Mutating a nanobody against an SCP2 domain-containing protein

A tyrosine stands out at the binding site of this target, an SCP2 domain-containing protein. It lies on a strand among mostly nonpolar neighbours, offering a binder both a ring to lean on and a backbone to pair with.

Target sequence: MSEMTSIEISAEVRDRLNHLRVHPRETYSDLLSRLASRVQTEQPSWRVPLIYVRIQGTIRELERPIEISIEMDGEEYILYNHEYRLLAAAPDLSQGLKDIVDEFEENWDDFVLQDESTLLAGALELKEKLLSLLPGEA

Starting nanobody: QLQLVESGGGLVQAGGSLRLSCTASGSTLLMGWFRQGPGKEREFVAYISNSYGNTYYADSVKGRFTISRDNAKNTLYLQMNSLKSEDTAVYYCAAVTSPDAYVFDVWGKGTRVTVSS

Folding the sequences together gives this model.
Amino acid sequence: MSEMTSIEISAEVRDRLNHLRVHPRETYSDLLSRLASRVQTEQPSWRVPLIYVRIQGTIRELERPIEISIEMDGEEYILYNHEYRLLAAAPDLSQGLKDIVDEFEENWDDFVLQDESTLLAGALELKEKLLSLLPGEA
Amino acid sequence: QLQLVESGGGLVQAGGSLRLSCTASGSTLLMGWFRQGPGKEREFVAYISNSYGNTYYADSVKGRFTISRDNAKNTLYLQMNSLKSEDTAVYYCAAVTSPDAYVFDVWGKGTRVTVSS
């Protein structure tokens, strides 16, 4: 059995770490191990611009590209953009990009298509950011 | 296989102008320009859609750079005015060939722009 320890962190730090999870079931130990490995390795990370997305089943050209960060974590690609709450893990980049586009469509449904009176301030900010990418969809 | 060939890079004084060209060997859905400065990540500059003619610019170049396309020559241009030392970079032409790729999927080799003070 591996020796386990504990550390004290602020609620703000914990919340920031939660936003870096690649999967809801990733433990803090796994998350911190992954982040520490990234800091200590030369494993390449790169960015690809996302140009098209899907909303309500229809492919749309974005007004400007979304920069998607890509990292390798073992045998999977981790794709993310924190500004638009996009995150996916997949065995190959093509599937990962499809998963990112699926998450964009879900965010559109959850934040853009909802009545503003039901959205908290953080969700309203995301709604405004998403609409700025597709200005004809207001 | 689609090929993109850039030209027009060179040395220019700050405040000057330069025009980059990129010729595509086949049809594209969208073409654009990116750049990578010394010690920096590659960044978006501008793109223009073939289908709609929409043009979009990074904030750092808006008002100074103009993207355009000559469909008859299958050529993308970037007119760069009021150049600054910060504009020194390798400029890459890029294209989207299919919407279900979601990304720029073809890249040129790049052309070097150096802005001297």
């Amino acid at each position: 059995m591996s020796e386990m320890t504990s550390i004290e962190i602020s609620a703000e730090v914990r919340d920031r770490l939660n936003h870096l999870r690649v999967h809801p079931r990733e433990t803090y130990s796994d998350l911190l191990s992954r982040l520490a490995s990234r800091v200590q390795t030369e494993q390449p990370s790169w960015r690809v611009p996302l140009i098209y997305v899907r909303i309500q089943g229809t492919i749309r050209e974005l007004e400007r590209p979304i920069e998607i960060s890509i990292e390798m974590d073992g045998e999977e690609y981790i794709l993310y953009n924190h500004e638009y709450r996009l995150l996916a893990a997949a065995p190959d980049l093509s599937q990962g990009l499809k998963d990112i586009v699926d998450e964009f469509e879900e965010n559109w449904d959850d934040f853009v298509l909802q009545d503003e009176s039901t959205l908290l301030a953080g969700a309203l900010e995301l709604k405004e950011k998403l609409l700025s990418l597709l200005p004809g969809e207001a | 296989q689609l090929q993109l060939v850039e030209s027009g890079g060179g040395l220019v004084q700050a405040g000057g102008s330069l025009r980059l060209s990129c010729t595509a060997s086949g049809s594209t859905l969208l073409m654009g320009w990116f750049r990578q400065g010394p010690g920096k990540e590659r960044e978006f500059v501008a793109y223009i859609s073939n289908s709609y003619g929409n043009t979009y610019y990074a904030d750092s170049v808006k008002g100074r750079f103009t993207i355009s396309r000559d469909n008859a020559k299958n050529t993308l241009y970037l007119q760069m005015n009021s150049l600054k030392s910060e504009d020194t970079a390798v400029y890459y032409c890029a294209a989207v060939t299919s919407p279900d790729a979601y990304v720029f999927d073809v890249w040129g080799k790049g052309t070097r722009v150096t802005v001297s003070s």

All structures and binding outcomes here are computed predictions, not measurements. Residues are numbered sequentially along each chain, without an antibody numbering scheme. Mutations are always in the binder, and each mutant is compared with the parent, the best design so far.

1. L29G+L30N+D100T. Binder Leu29 grazes target Tyr52, Leu30 rests against target Ile51 and Glu61, and Asp100 has no lasting contact. The mutant ranks far lower and cannot be placed reliably on the target. Losing both leucines may strip away useful nonpolar surface, though no single mutation can be blamed.

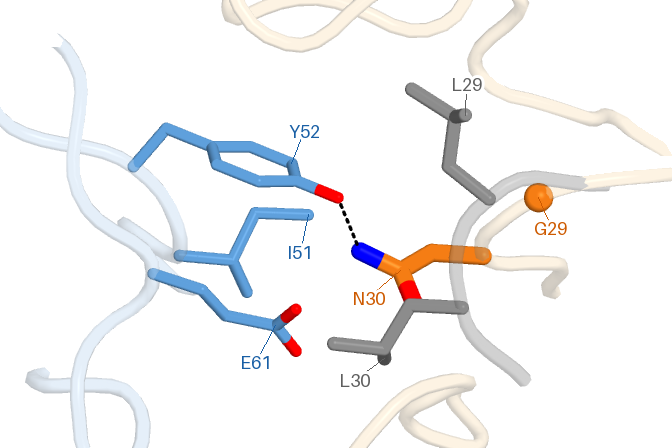
L30N and L29G near target Ile51, Tyr52 and Glu61, with old side chains in gray, new ones in orange and target residues in blue. Here and below, any dashes link polar atoms that lie close in one sampled model; a bond that most other predictions lack is treated as absent in the text.

2. L29Y+Y47W+S49Y+Y52F. Binder Tyr47 hydrogen-bonds to the target backbone from Leu62 to Arg64, and Ser49 to target Glu61. Binder Leu29 and Tyr52 brush target Tyr52 and Glu61, respectively. This combination ranks far lower, with no dependable binding mode. Larger rings at 47 and 49 plausibly crowd out the hydrogen bonds.

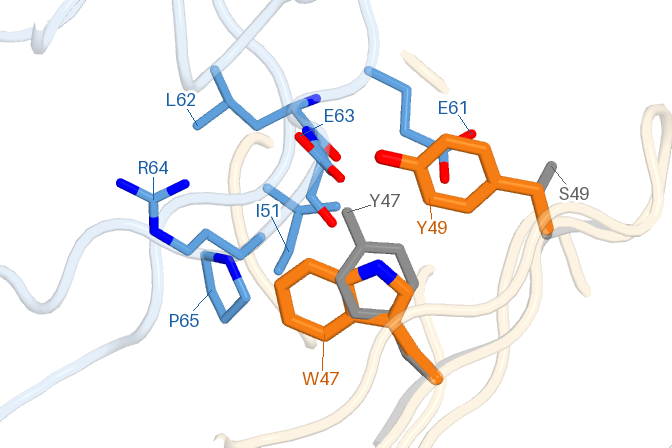
Y47W and S49Y, overlaid on the parent's pose, beside target Ile51 and Glu61 through Pro65.

3. Y47M+S49T+Y52R. Binder Tyr47 lies along the target's Leu62–Pro65 loop, while Ser49 bonds to target Glu61 and binder Tyr52 just reaches it. The result ranks lower, and its placement is uncertain. Methionine lacks the tyrosine hydroxyl, so lost hydrogen bonds to the loop are one possible cause.

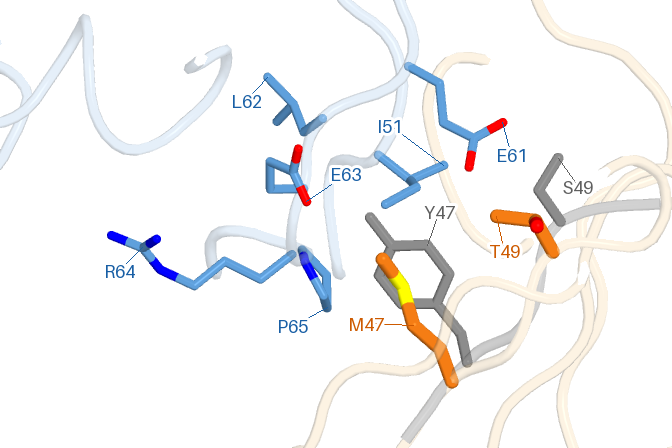
Y47M and S49T with target Ile51 and Glu61 through Pro65.

4. L29F+P99Q+A101W+Y102H. In the binder's third variable loop, CDR3, Tyr102 pairs its backbone with target Ile51 and Tyr52 and nestles among target Leu50, Tyr52, Ile59 and Val101. Pro99 and, faintly, Leu29 meet target Tyr52; Ala101 has no regular partner. The mutant ranks far lower. No clear pose emerges, perhaps because the smaller, more polar histidine suits this nonpolar patch poorly.

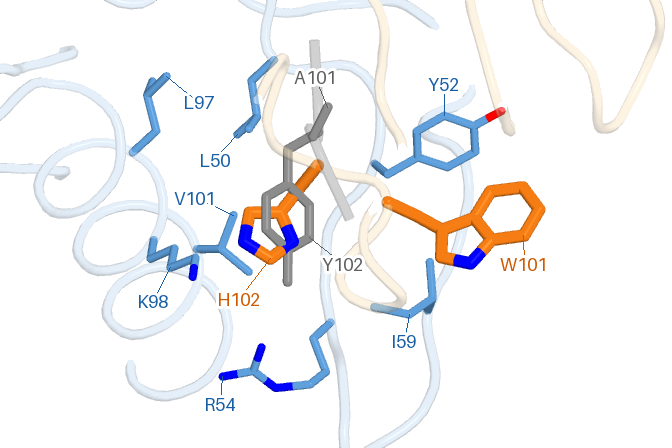
Y102H and A101W among target Leu50, Tyr52, Ile59 and Val101.

5. Y52F+Y56A+Y102R. Of these binder tyrosines, Tyr52 skims target Glu61, Tyr56 leans on target Glu63, and Tyr102 occupies the nonpolar patch. Replacing them gives a design that ranks far lower and has no trustworthy pose. A charge among nonpolar side chains is a likely cost, and removing the ring at 56 may add to it.

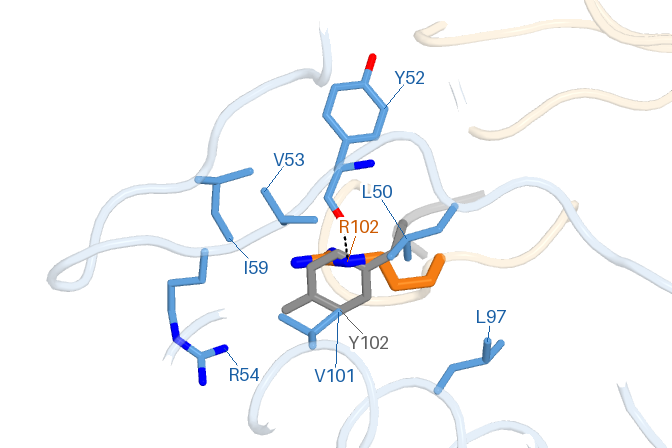
Y102R with target Leu50, Tyr52, Arg54, Ile59 and Val101.

6. L29I+A101I+Y102W+F104V. Binder Phe104 covers target Pro49 and Ile51, near the patch held by Tyr102, while Leu29 and Ala101 make little or no contact. The mutant ranks far lower, leaving its contacts unresolved. All the new residues are hydrophobic, which suggests that shape matters here as well as greasiness.

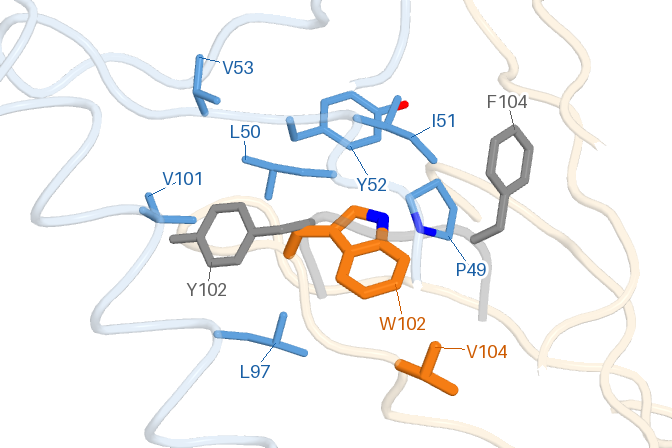
Y102W and F104V near target Pro49, Leu50, Ile51 and Tyr52.

7. Y52L+V103L+F104D. Binder Val103 sits against target Pro49, Leu50 and Leu97, and Phe104 against target Pro49 and Ile51; binder Tyr52 only grazes target Glu61. This set ranks far lower and yields no reliable complex. Aspartate at 104 is the chief suspect, since it puts a charge where a ring covers nonpolar surface.

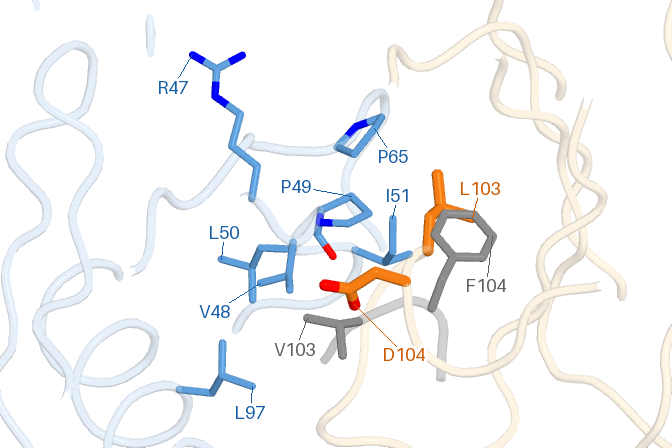
V103L and F104D, overlaid on the parent's pose, with target Pro49, Leu50, Ile51 and Leu97.

8. Y102E. This changes only the binder tyrosine that lies among target Leu50, Tyr52, Ile59 and Val101. The mutant ranks lower, without a well-defined pose. Here the loss belongs to one position: glutamate probably cannot replace the ring's packing, and its carboxylate is costly to pull out of water.

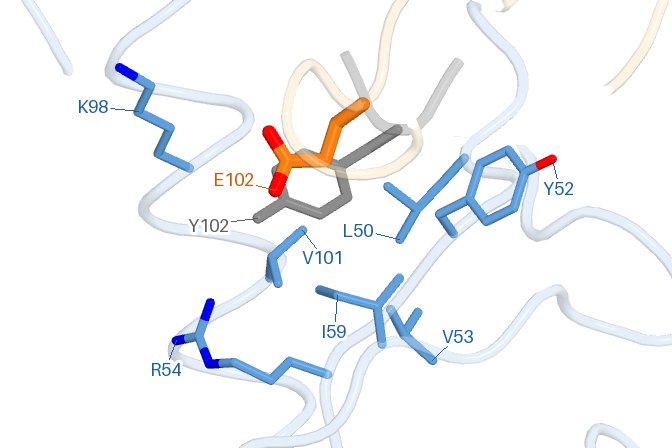
Y102E with target Leu50, Tyr52, Arg54, Ile59 and Val101.

9. T28V+T55P+V103I. Neither binder threonine has a steady partner on the target, whereas Val103 touches target Pro49, Leu50 and Leu97. The mutant ranks far higher and becomes the parent. Ile103 keeps target Leu50 and Leu97, and binder Leu29 and Tyr52 now settle against target Tyr52 and Glu61, respectively. Proline may stiffen its loop, or valine may reposition its neighbours, but the contacts do not reveal which mutation matters.

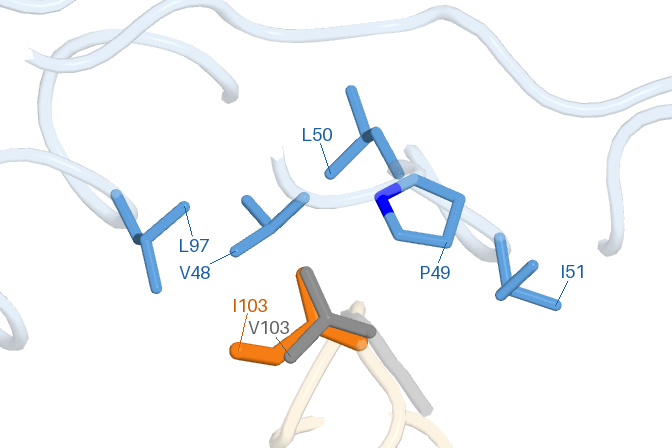
V103I beside target Pro49, Leu50 and Leu97.

10. S49Q+S51K+I103H+F104Y. In the new parent, binder Ser49 and Ser51 both hydrogen-bond to target Glu61. Ile103 meets target Leu50 and Leu97, and Phe104 meets target Pro49 and Ile51. This mutant ranks far lower, and its position on the target is unclear. Long side chains may not fit where the serines do, and the nonpolar pair also becomes more polar.

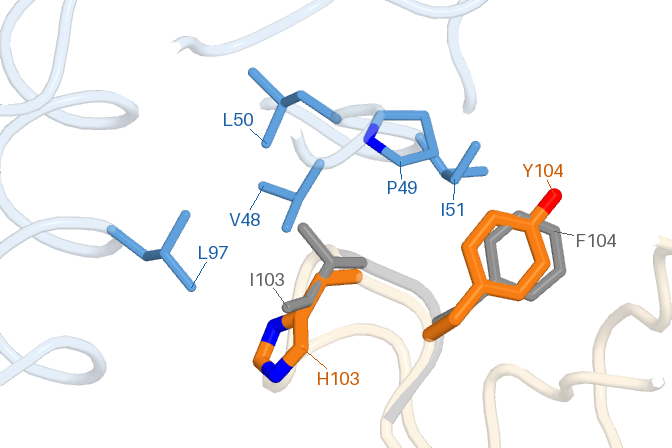
I103H and F104Y, overlaid on the parent's pose, near target Pro49, Leu50, Ile51 and Leu97.

11. L30F+S51T+Y56T. Binder Leu30 lightly touches target Ile51, Tyr52 and Glu61, Ser51 bonds to that glutamate, and Tyr56 lies on target Arg64 and Pro65. The design ranks far lower. Phe30 presses on the residues that leucine only brushed, but Thr51 lets go of target Glu61 and Thr56 scarcely reaches target Glu63. Binder Tyr102 loses target Arg54 and Ile59, although binder Arg42 gains a salt bridge to target Glu67. Extra bulk at 30 or the missing ring at 56 may unseat the binder.

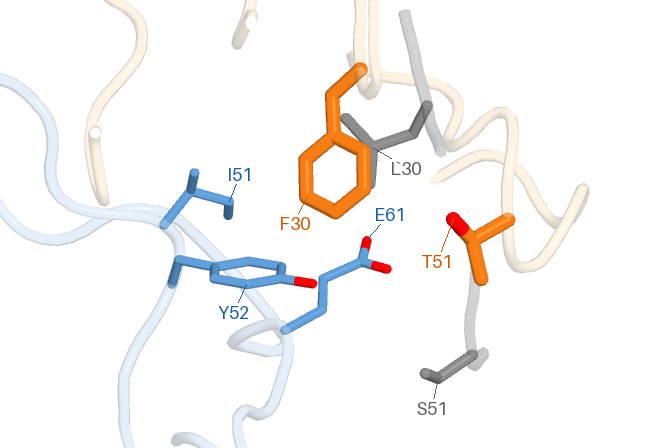
L30F and S51T with target Ile51, Tyr52 and Glu61.

12. D105N. Binder Asp105, near the end of CDR3, makes no consistent contact with the target. The mutant ranks higher and is carried forward. Asn105 makes none either, and binder Tyr52 stops resting on target Glu61, so contacts do not explain the gain. Removing the charge might alter the loop's shape or ease repulsion from an acidic target.

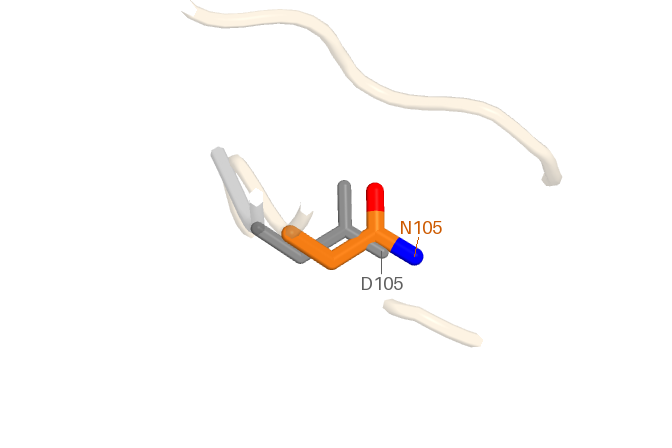
D105N, with no target residue close enough to be drawn.

13. L30V+S51T+D100E+I103V. Binder Leu30 skims target Ile51, Tyr52 and Glu61, and Ser51 bonds to the glutamate. Asp100 just reaches target Ile59, while Ile103 lies against target Leu50 and Leu97. Ranking higher, this mutant takes over as parent. Val30 meets target Tyr52, Glu100 rests on target Ile59, and Val103 retains both leucines. Thr51 keeps its hydrogen bonds this time, so their loss in mutant 11 probably depends on the accompanying mutations. Better fit at 30 and longer reach at 100 may contribute, though neither is isolated.

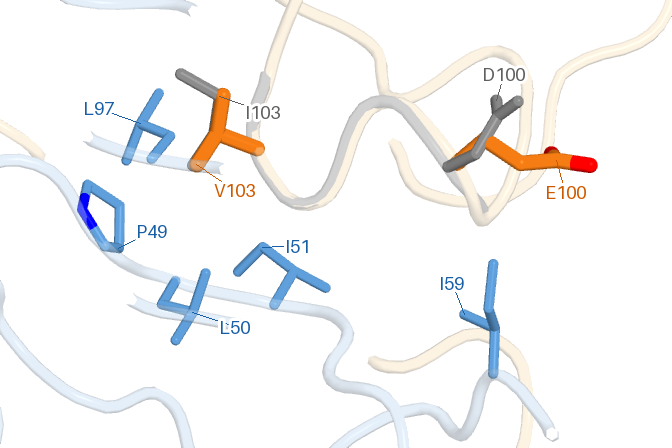
I103V and D100E with target Leu50, Ile59 and Leu97.

14. Y47R+S49T+Y52F+Y56R. Binder Tyr47 now rests on target Ile51 and Pro65, Ser49 bonds to target Glu61, and Tyr56 covers target Arg64 and Pro65. Binder Tyr52 bonds to the backbone of target Glu61 and touches target Leu62, Glu63 and Pro135. The mutant ranks far lower. Arg47 and Arg56 form salt bridges with target Glu61 and Glu63, respectively, but the binder shifts, Phe52 disengages, and binder positions 49 to 51 lose their hydrogen bonds to Glu61. Pairing charges seems a poor substitute for that network.

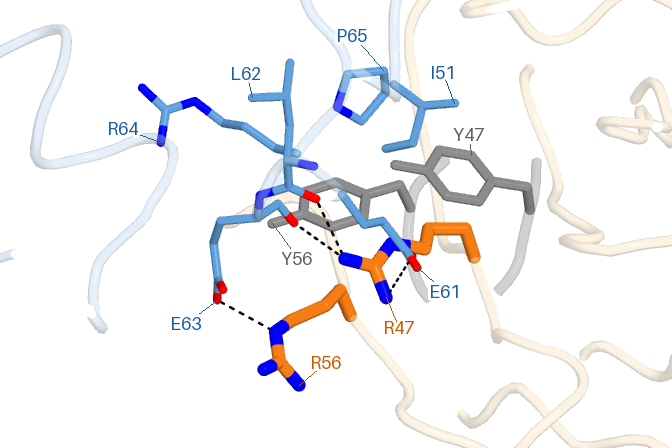
Y47R and Y56R with target Ile51 and Glu61 through Pro65.

15. Y102N. Binder Tyr102 pairs with the backbone of target Ile51 and Tyr52, contacts target Tyr52, Ile59 and Val101, and hydrogen-bonds to target Arg54. With this one change, the design ranks far lower. Asn102 preserves the backbone pairing and still touches target Val101, but the remaining packing and the Arg54 bond disappear, and binder Val103 loses target Leu50. Backbone pairing alone is apparently not enough.

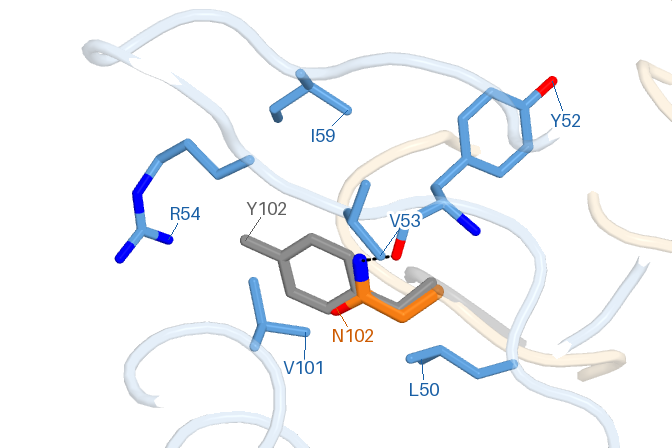
Y102N among target Leu50, Tyr52, Arg54, Ile59 and Val101.

16. S49T+Y52E+P99V+E100R. Binder Ser49 and Tyr52 hydrogen-bond to target Glu61, Pro99 lies on target Tyr52 and Ile59, and Glu100 shares that isoleucine. The mutant ranks lower. Val99 keeps the proline's partners, but Thr49 only brushes target Glu61, and neither Glu52 nor Arg100 holds a contact. Binder Tyr102 loses target Arg54 and Ile59, while binder Glu41 gains a salt bridge to target Arg47. Repulsion between the new Glu52 and the target's glutamates may be part of the cost.

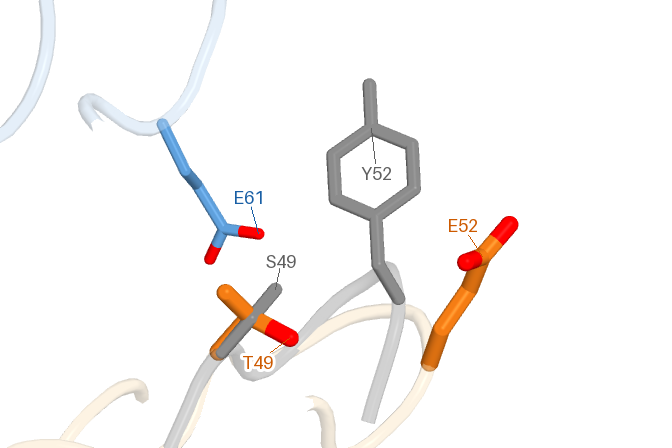
Y52E and S49T near target Glu61, with the parent overlaid on the mutant's pose.

17. Y47S+P99Y+E100Y+Y102F. Binder Tyr47 covers target Ile51 and Pro65. Pro99, Glu100 and Tyr102 gather around target Ile59, with Tyr102 also bonding to target Arg54. This combination ranks far lower. Tyr99 and Tyr100 keep their predecessors' partners, but Ser47 makes only glancing contact. Phe102 retains the backbone pairing and lies against target Leu50, Tyr52, Lys98 and Val101, without the Arg54 bond. The missing hydroxyl at 102 and the missing ring at 47 are both plausible causes.

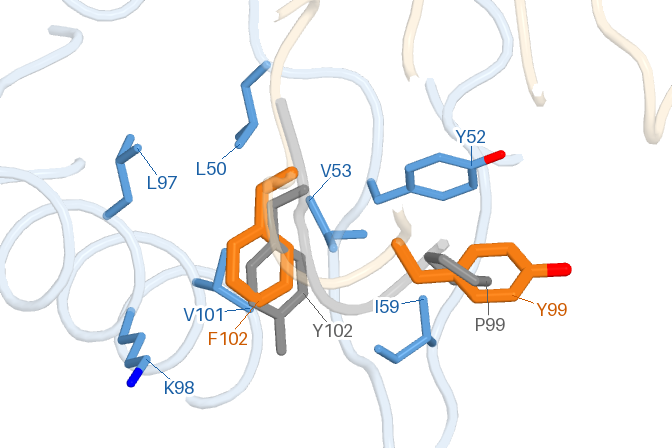
Y102F and P99Y with target Leu50, Tyr52, Ile59, Lys98 and Val101.

The best design overall is mutant 13, which ranks far higher than the starting nanobody and has a confidently predicted interface. It carries T28V+L30V+S51T+T55P+D100E+D105N, with position 103 back at its original valine.

Final sequence: QLQLVESGGGLVQAGGSLRLSCTASGSVLVMGWFRQGPGKEREFVAYISNTYGNPYYADSVKGRFTISRDNAKNTLYLQMNSLKSEDTAVYYCAAVTSPEAYVFNVWGKGTRVTVSS

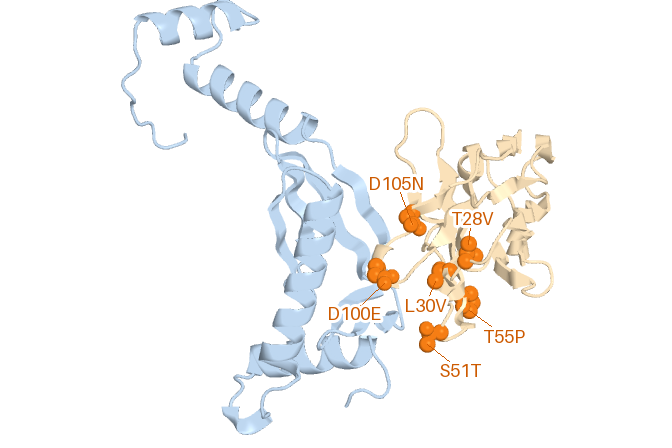
The whole final complex, with the target in pale blue, the binder in pale orange and side chains that differ from the start as orange spheres.

The predictions favor a binder whose CDR3 pairs with the backbone of target Ile51 and Tyr52 and covers the nonpolar surface around them. Tyrosine at binder position 102 has the clearest support, since both single replacements rank lower; its ring supplies packing, and its hydroxyl can reach target Arg54. Beside it, the favored residues are valine or isoleucine at 103, against target Leu50 and Leu97, and phenylalanine at 104, over target Pro49 and Ile51. Binder Val30, Val96, Pro99 and Glu100 complete the cover around target Tyr52 and Ile59.

Around target Glu61, the predictions favor small hydrogen-bonding side chains on the binder, serine at 49 and serine or threonine at 51, with tyrosines at 47, 52 and 56 along the adjoining target loop. These preferences come from combined mutations and are less certain. Positions without target contacts also deserve attention: Asn105 improves the ranking by itself, and Val28 and Pro55 accompany the largest gain.

The predictions disfavor charged or small polar residues at 102. More tentatively, they also disfavor charge at 104, bulk at 49 and 51, and trading the tyrosines at 47 and 56 for salt bridges.